# Shaping a nanobody against a Mangrovimonas sorting domain

An isoleucine on one of the target's β-strands lies where CDR1 and CDR2 of the starting nanobody come together. The target is a secretion system C-terminal sorting domain-containing protein from an unclassified Mangrovimonas, possibly just one domain of it. Every structure and binding outcome here is computed, and nothing has been measured.

Target sequence: MENNQIDLAKITYSKFSKELKVKASQGTNLKNVSVYNVLGQRILNKTRLNSNETSLIFSRVENQSYVVVIESSEGVFSKIIALNNL

Starting nanobody: QVQLVESGGGLVQPGRSLRLSCAASGYSISRTVMAWYRQAPGKQRELVASISNDGSTVYADSVKGRFTISRDNGKNTVYLQMNSLKPEDTAVYYCNVLGRDYWGQGTQVTVSS

Here is the predicted structure of the unmutated complex.
Amino acid sequence: MENNQIDLAKITYSKFSKELKVKASQGTNLKNVSVYNVLGQRILNKTRLNSNETSLIFSRVENQSYVVVIESSEGVFSKIIALNNL
Amino acid sequence: QVQLVESGGGLVQPGRSLRLSCAASGYSISRTVMAWYRQAPGKQRELVASISNDGSTVYADSVKGRFTISRDNGKNTVYLQMNSLKPEDTAVYYCNVLGRDYWGQGTQVTVSS
Repeated sequence: MENNQIDLAKITYSKFSKELKVKASQGTNLKNVSVYNVLGQRILNKTRLNSNETSLIFSRVENQSYVVVIESSEGVFSKIIALNNL
Repeated sequence: QVQLVESGGGLVQPGRSLRLSCAASGYSISRTVMAWYRQAPGKQRELVASISNDGSTVYADSVKGRFTISRDNGKNTVYLQMNSLKPEDTAVYYCNVLGRDYWGQGTQVTVSS
């Protein structure tokens, strides 16, 4: 189970749809969302966004932590999320 | 331009402690995940610890209970408190803005009797 709470955006993951959802506050436009593993390798990237929310298909999740890096109209920020494949 | 400068490494006996510092300049770390990695000779670089701006942390199993990562956003600095050091902790320790290609030059930690 994964529940992320951050001031600028909420990040959630659905095992059923295999979607990583990123929802920013009203007035914040997402520009780029990337997901990194703990070795620093980028495993997902979605660019050229112009909305306060997006989703990425993340179908091969392992029991580990990932880092989500978000570029937005309010700047760049990142957050650790813990996911599992069960 | 972005700079990360590690300090605090050295030669210590097993069971002793060290505190590493990483001072960042040219980039605010206040909204980012910061990480310490280490690399021993002939081995791949591995994550030691990471910390999010909300205080969430991840530790490698080999250092849990002995190492503590912390941050001071006002000083734009990240720390690694390393207690109960073992010879297997010998490595160059690197600070990194996780998800960005910003790395320091590293600081050597050698644990030896």

Numbering runs sequentially along each chain and follows no antibody scheme. That isoleucine is the target's I80, on a strand that also carries V76, F77, S78 and K79. The target's Y36, S65, V67, V69 and E71 sit in strands too, while L8, V38, L39, G40 and E74 are in loops.

All mutations are in the nanobody. Each trial is compared with the working design, the best so far, which is initially the starting sequence.

## Trial 1: R31->D and V33->L

Together, R31->D and V33->L in CDR1 are expected to reduce affinity. R31 packs against the target's L8 and F77 and hydrogen-bonds to the backbones of E74 and S78. V33 nestles among the target's V67, S78, K79 and I80, with its own backbone bonded to S78. The variant cannot be placed reliably, and either the charge reversal or the larger leucine could be responsible.

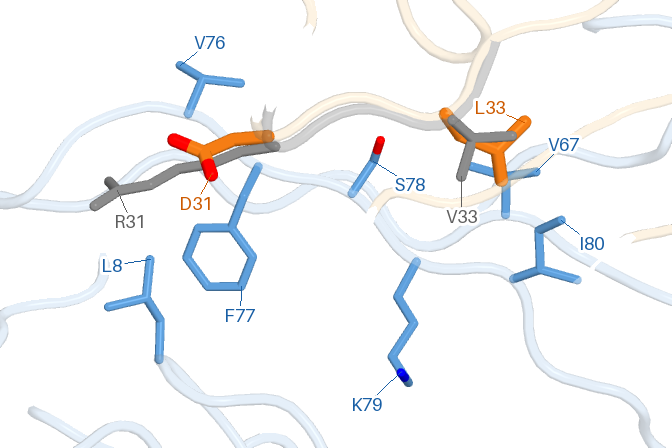
R31->D and V33->L laid onto the earlier pose near the target's F77, S78 and I80, with old side chains gray, new ones orange and target residues blue. Dashes in these pictures mark polar contacts in a single prediction; the text follows the consensus of the predictions, so the two can differ.

## Trial 2: S50->G and S56->G

Making S50->G and S56->G in CDR2 leaves predicted affinity about the same. Both serines only graze the target's I80, so their side chains may contribute little. The variant's pose is uncertain, and the glycines are not kept.

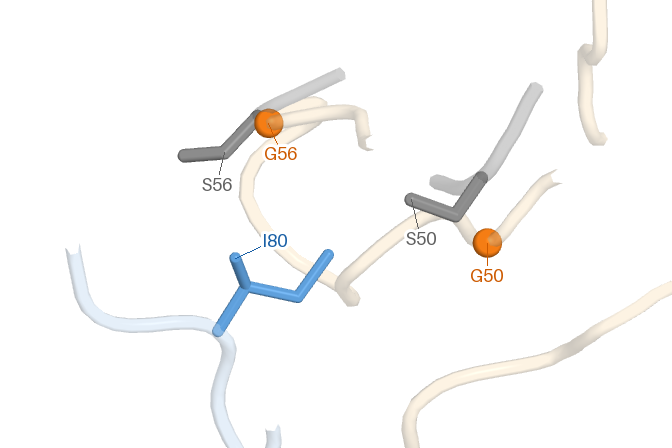
S50->G and S56->G beside the target's I80.

## Trial 3: S52->R

S52->R in CDR2 is predicted to destabilize the complex. The small serine rests against the target's I80. No dependable pose emerges with arginine, which may be too long and too charged for a spot beside a hydrocarbon side chain.

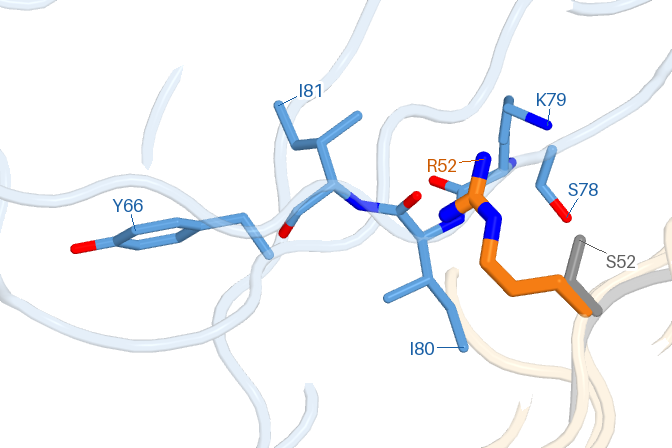
S52->R laid onto the earlier pose near the target's K79, I80 and I81.

## Trial 4: V58->L

The calculation is essentially indifferent to V58->L in CDR2. Valine touches only the target's I80, while leucine also reaches V38 and S65. However, the nanobody's S52 loses its contact with I80, which may offset the gain. Valine stays.

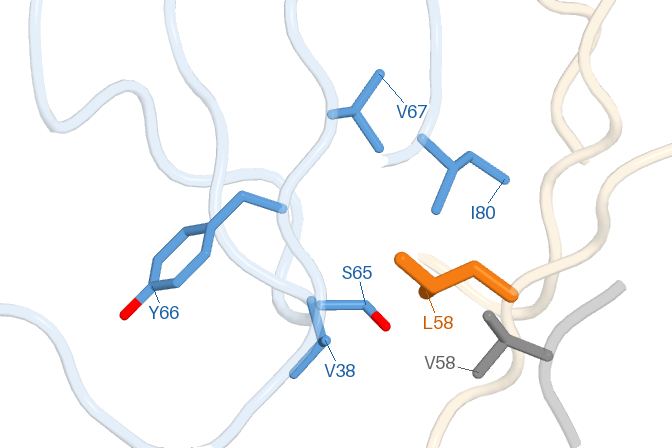
V58->L near the target's V38, S65 and I80.

## Trial 5: R31->S and R100->S

With R31->S in CDR1 and R100->S in CDR3, the nanobody is a poorer predicted binder. Serine cannot match R31's reach toward the target's L8, F77 and E74, whereas R100 only brushes V76. That makes position 31 the likelier cause, but the mutations are not separated and the new pose is unreliable.

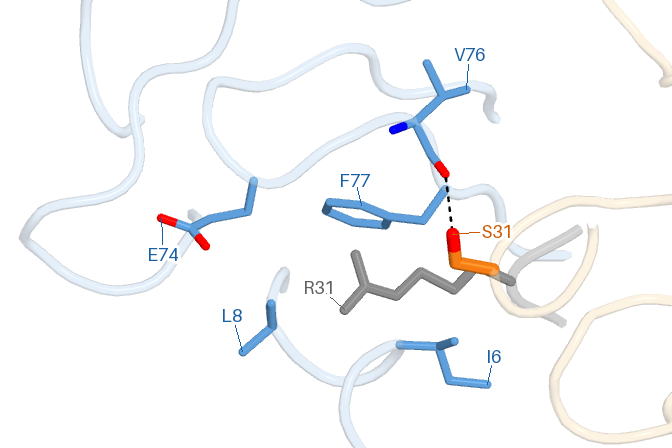
R31->S near the target's L8, E74 and F77.

## Trial 6: D54->F

D54->F in CDR2 is disfavored by the calculation. The aspartate sits at the rim of the interface, hardly meeting the target's Q5. An aromatic ring might be left exposed there, though the model offers no trustworthy arrangement to check.

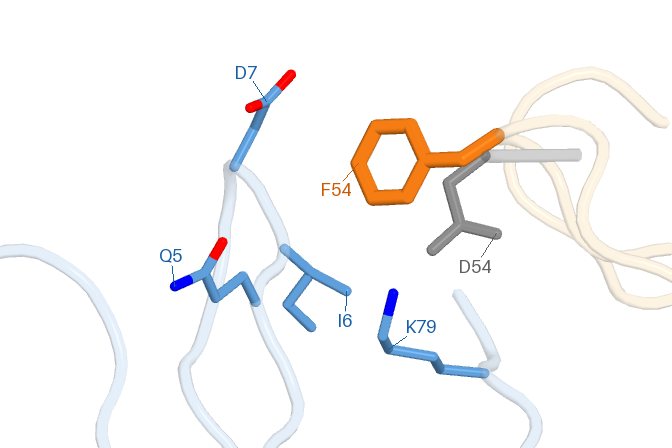
D54->F laid onto the earlier pose near the target's Q5, D7 and K79.

## Trial 7: D54->K

D54->K is expected to reduce affinity as well. Lysine reverses the charge near the target's K79, and the binding mode is unresolved. Aspartate's faint contact with Q5 does not explain either loss at this position.

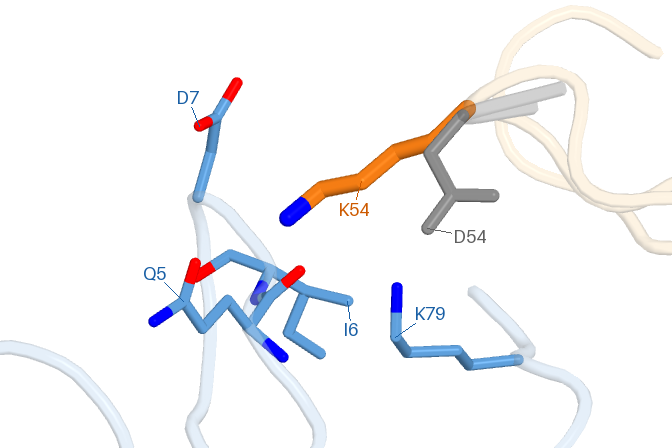
D54->K laid onto the earlier pose near the target's Q5, D7 and K79.

## Trial 8: S56->I and V58->N

Combining S56->I and V58->N in CDR2 gives a poorer predicted binder. S56 skims the target's I80, and V58 presses against it. Asparagine would put a polar amide on that nonpolar surface, and isoleucine adds bulk next door. Without a settled pose, either remains a suspect.

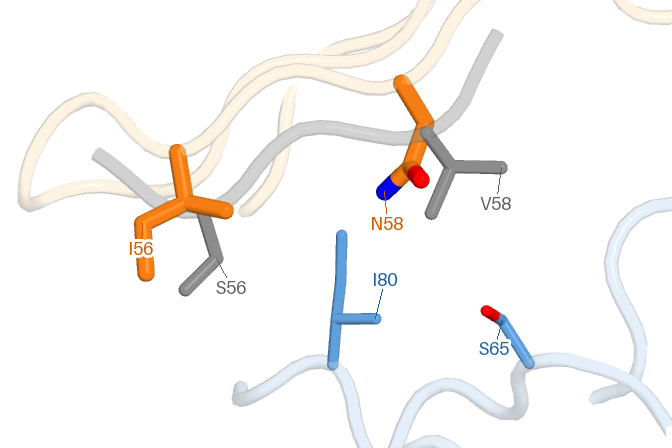
S56->I and V58->N near the target's S65 and I80.

## Trial 9: G99->R

G99->R in CDR3 is predicted to destabilize the complex. The glycine's backbone hydrogen-bonds to the target's Y36. Arginine could crowd the site or restrict the loop shape that allows this bond, but its placement is too uncertain to tell.

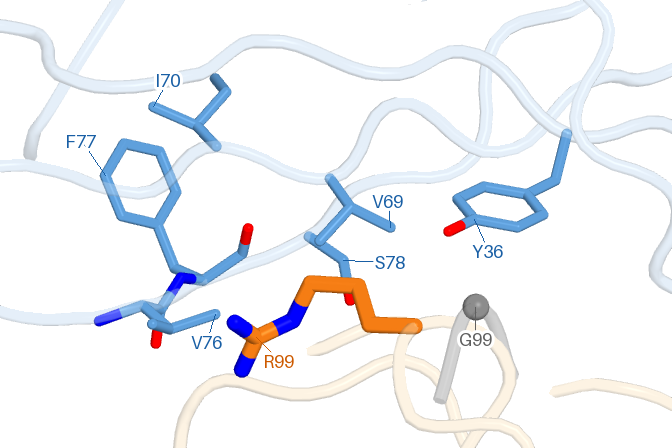
G99->R laid onto the earlier pose near the target's Y36, V69 and V76.

## Trial 10: R31->Q and D54->E

The calculation disfavors R31->Q in CDR1 paired with D54->E in CDR2, and finds no convincing pose. Glutamine is shorter than the arginine that lies against the target's L8 and F77, and it has no charge. Glutamate keeps the negative charge near Q5 but extends it farther. Even these fairly mild changes are not tolerated together.

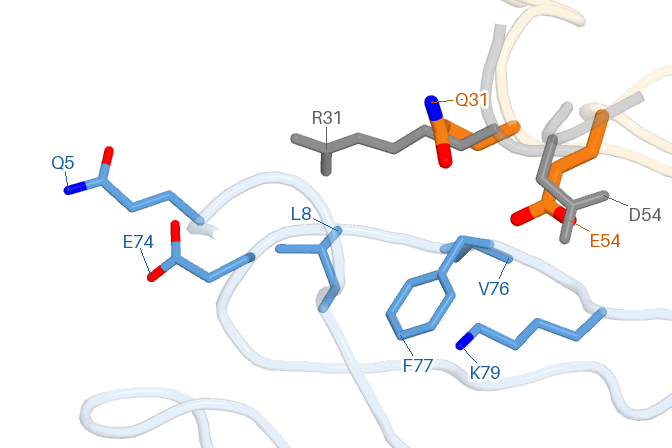
R31->Q and D54->E near the target's Q5, L8, E74 and F77.

## Trial 11: V58->I

V58->I in CDR2 is expected to enhance affinity greatly. Isoleucine keeps valine's contact with the target's I80 and adds V38 and S65, while the nanobody's framework residue L47 lets go of V38.

Leucine reached the same target residues without benefit, so the contacts alone do not explain the gain. Shape may: isoleucine extends valine while retaining its β-branch, and the nanobody's S52 stays against I80 this time. I58 enters the working design.

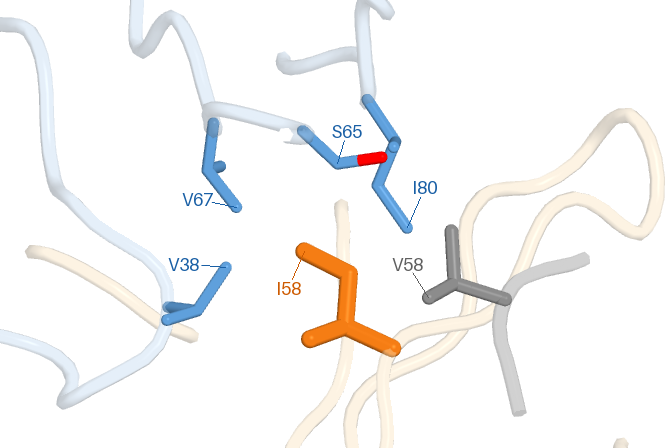
V58->I among the target's V38, S65, V67 and I80.

## Trial 12: R31->I and T57->I

R31->I in CDR1 with T57->I in CDR2 makes a far poorer predicted binder. R31 lies against the target's L8 and F77 and pairs its backbone with S78, while T57 has only a glancing contact with I80. The variant has no reliable pose. Every replacement of R31 has lost ground, although always alongside a second mutation.

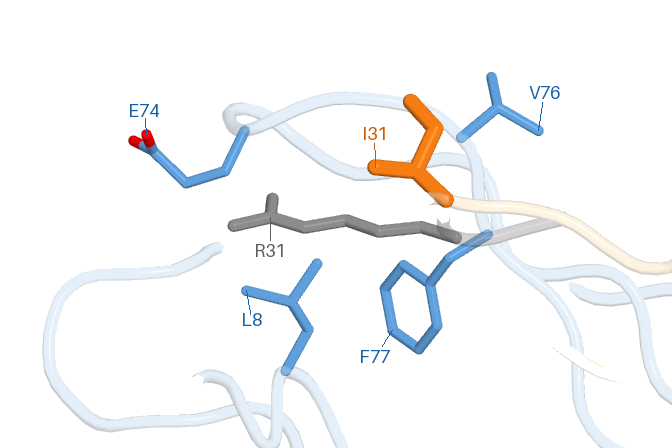
R31->I near the target's L8, E74 and F77.

## Trial 13: S52->E

S52->E is predicted to destabilize the complex severely. Glutamate would put a charge where serine fits against the target's I80, and no clear binding mode survives. Since arginine also fared badly, the position seems to resist long, charged side chains of either sign.

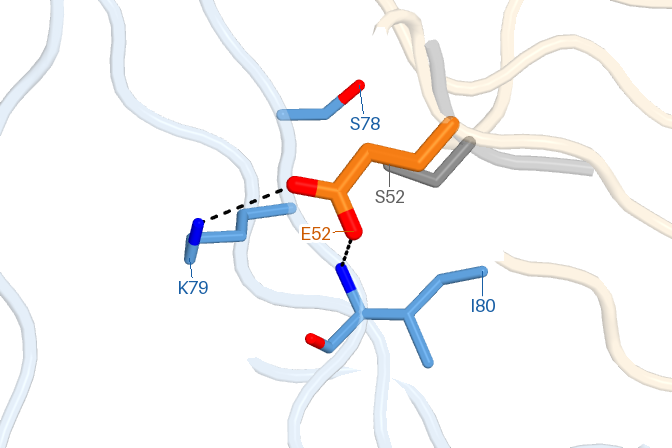
S52->E near the target's S78, K79 and I80.

## Trial 14: S56->A and L98->F

S56->A in CDR2 and L98->F in CDR3 are favored by the calculation. Alanine maintains serine's packing on the target's I80, minus the hydroxyl. Phenylalanine keeps leucine's contacts with the target's Y36 and V67 and extends to G40, where the lack of a side chain may leave room for a ring.

Elsewhere in the nanobody, S52 gains a hydrogen bond to the I80 backbone and R31 loses contact with F77. Neither mutation can be credited alone, and both join the working design.

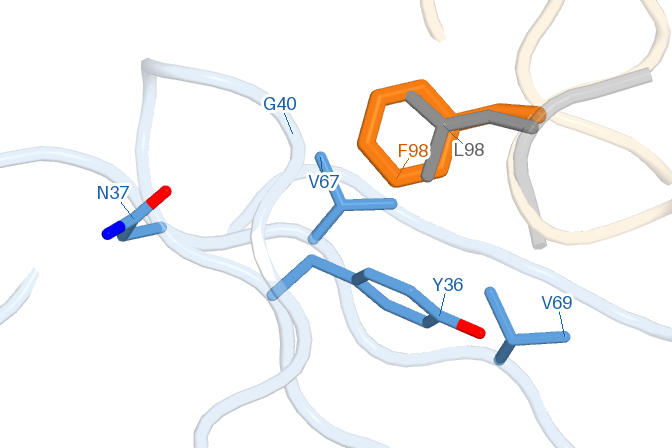
L98->F near the target's Y36, G40 and V67.

## Trial 15: S52->A

Predicted affinity is about unchanged by S52->A. Alanine gives up the hydrogen bond to the target's I80 backbone but still packs on that residue, and the nanobody's R31 regains F77. Small size appears to matter more here than the hydroxyl. The working design keeps serine.

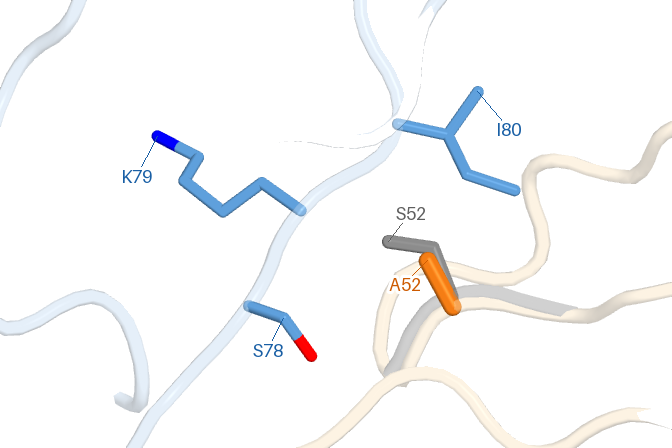
S52->A beside the target's K79 and I80.

## Trial 16: V33->Y

V33->Y in CDR1 is expected to reduce affinity sharply. Valine is closely surrounded by the target's V67, S78, K79 and I80. Tyrosine yields no credible pose, probably because its ring cannot fit without disturbing the backbone bond to S78. Crowding would also fit the earlier result with leucine.

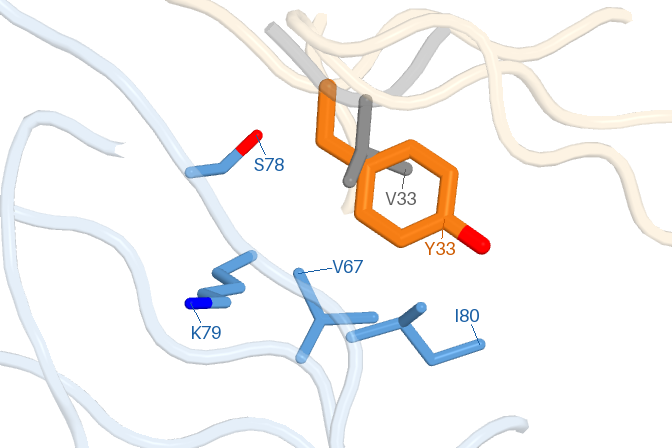
V33->Y among the target's V67, S78, K79 and I80.

## Trial 17: T32->V

T32->V in CDR1 is predicted to stabilize the complex. Both residues pack on the target's V76, and they are almost the same shape. Swapping the hydroxyl for a methyl presumably gives V76 a better, wholly nonpolar partner. V32 is carried forward.

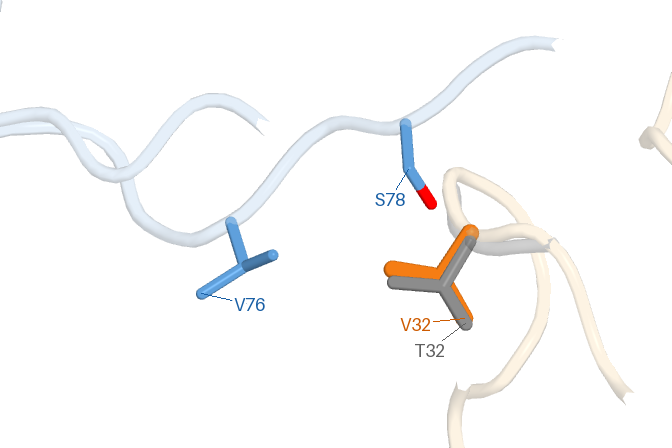
T32->V beside the target's V76 and S78.

## Trial 18: S50->I and R100->E

S50->I in CDR2 with R100->E in CDR3 is disfavored by the calculation. Isoleucine packs on the target's I80, which serine only grazed, but the nanobody's A56 loses its I80 contact and S52 its hydrogen bond. L47 also parts from the target's L39.

R100 has by now formed a salt bridge with the target's E71 and packs on V76. Glutamate forfeits the bridge and scarcely reaches V76. Crowding and charge reversal could both contribute, and neither mutation is kept.

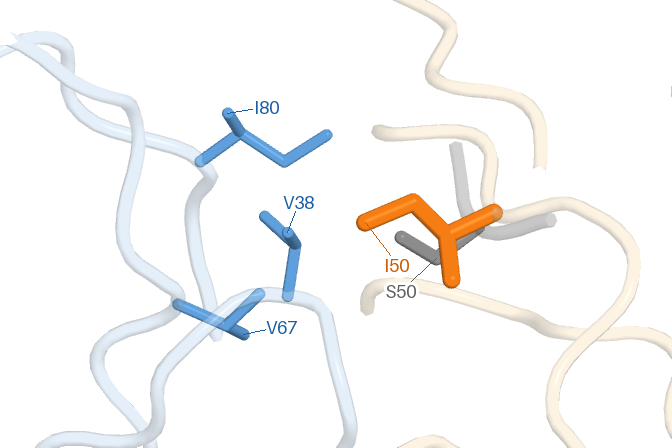
S50->I near the target's V38, V67 and I80.

## What this target wants from a binder

The best design overall comes from trial 17. It carries T32->V, S56->A, V58->I and L98->F, has a confidently modelled interface, and is a far better predicted binder than the start.

Final nanobody: QVQLVESGGGLVQPGRSLRLSCAASGYSISRVVMAWYRQAPGKQRELVASISNDGATIYADSVKGRFTISRDNGKNTVYLQMNSLKPEDTAVYYCNVFGRDYWGQGTQVTVSS

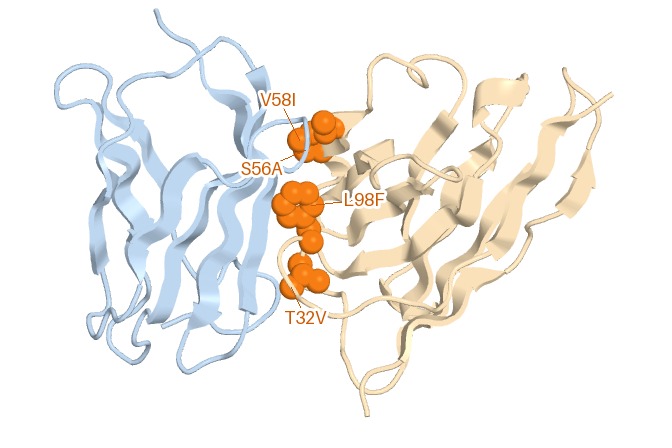
The final complex, with the target pale blue, the nanobody pale orange and side chains that differ from the start as orange spheres.

The predictions favor closely fitted nonpolar side chains on the target's strands. In CDR1, that means valine at 32 against V76 and valine at 33 between V67 and I80, with the backbones of 31 and 33 bonded to S78. In CDR2, they favor isoleucine at 58, spanning V38, S65 and I80, and small residues at 52 and 56. In CDR3, F98 covers Y36, G40, V67 and V69, while R100 complements E71.

The calculations argue against bulk at 33, long charged residues at 52, arginine at 99, and phenylalanine or lysine at 54. Keeping R31 and R100 also looks prudent, though that evidence comes only from paired mutations.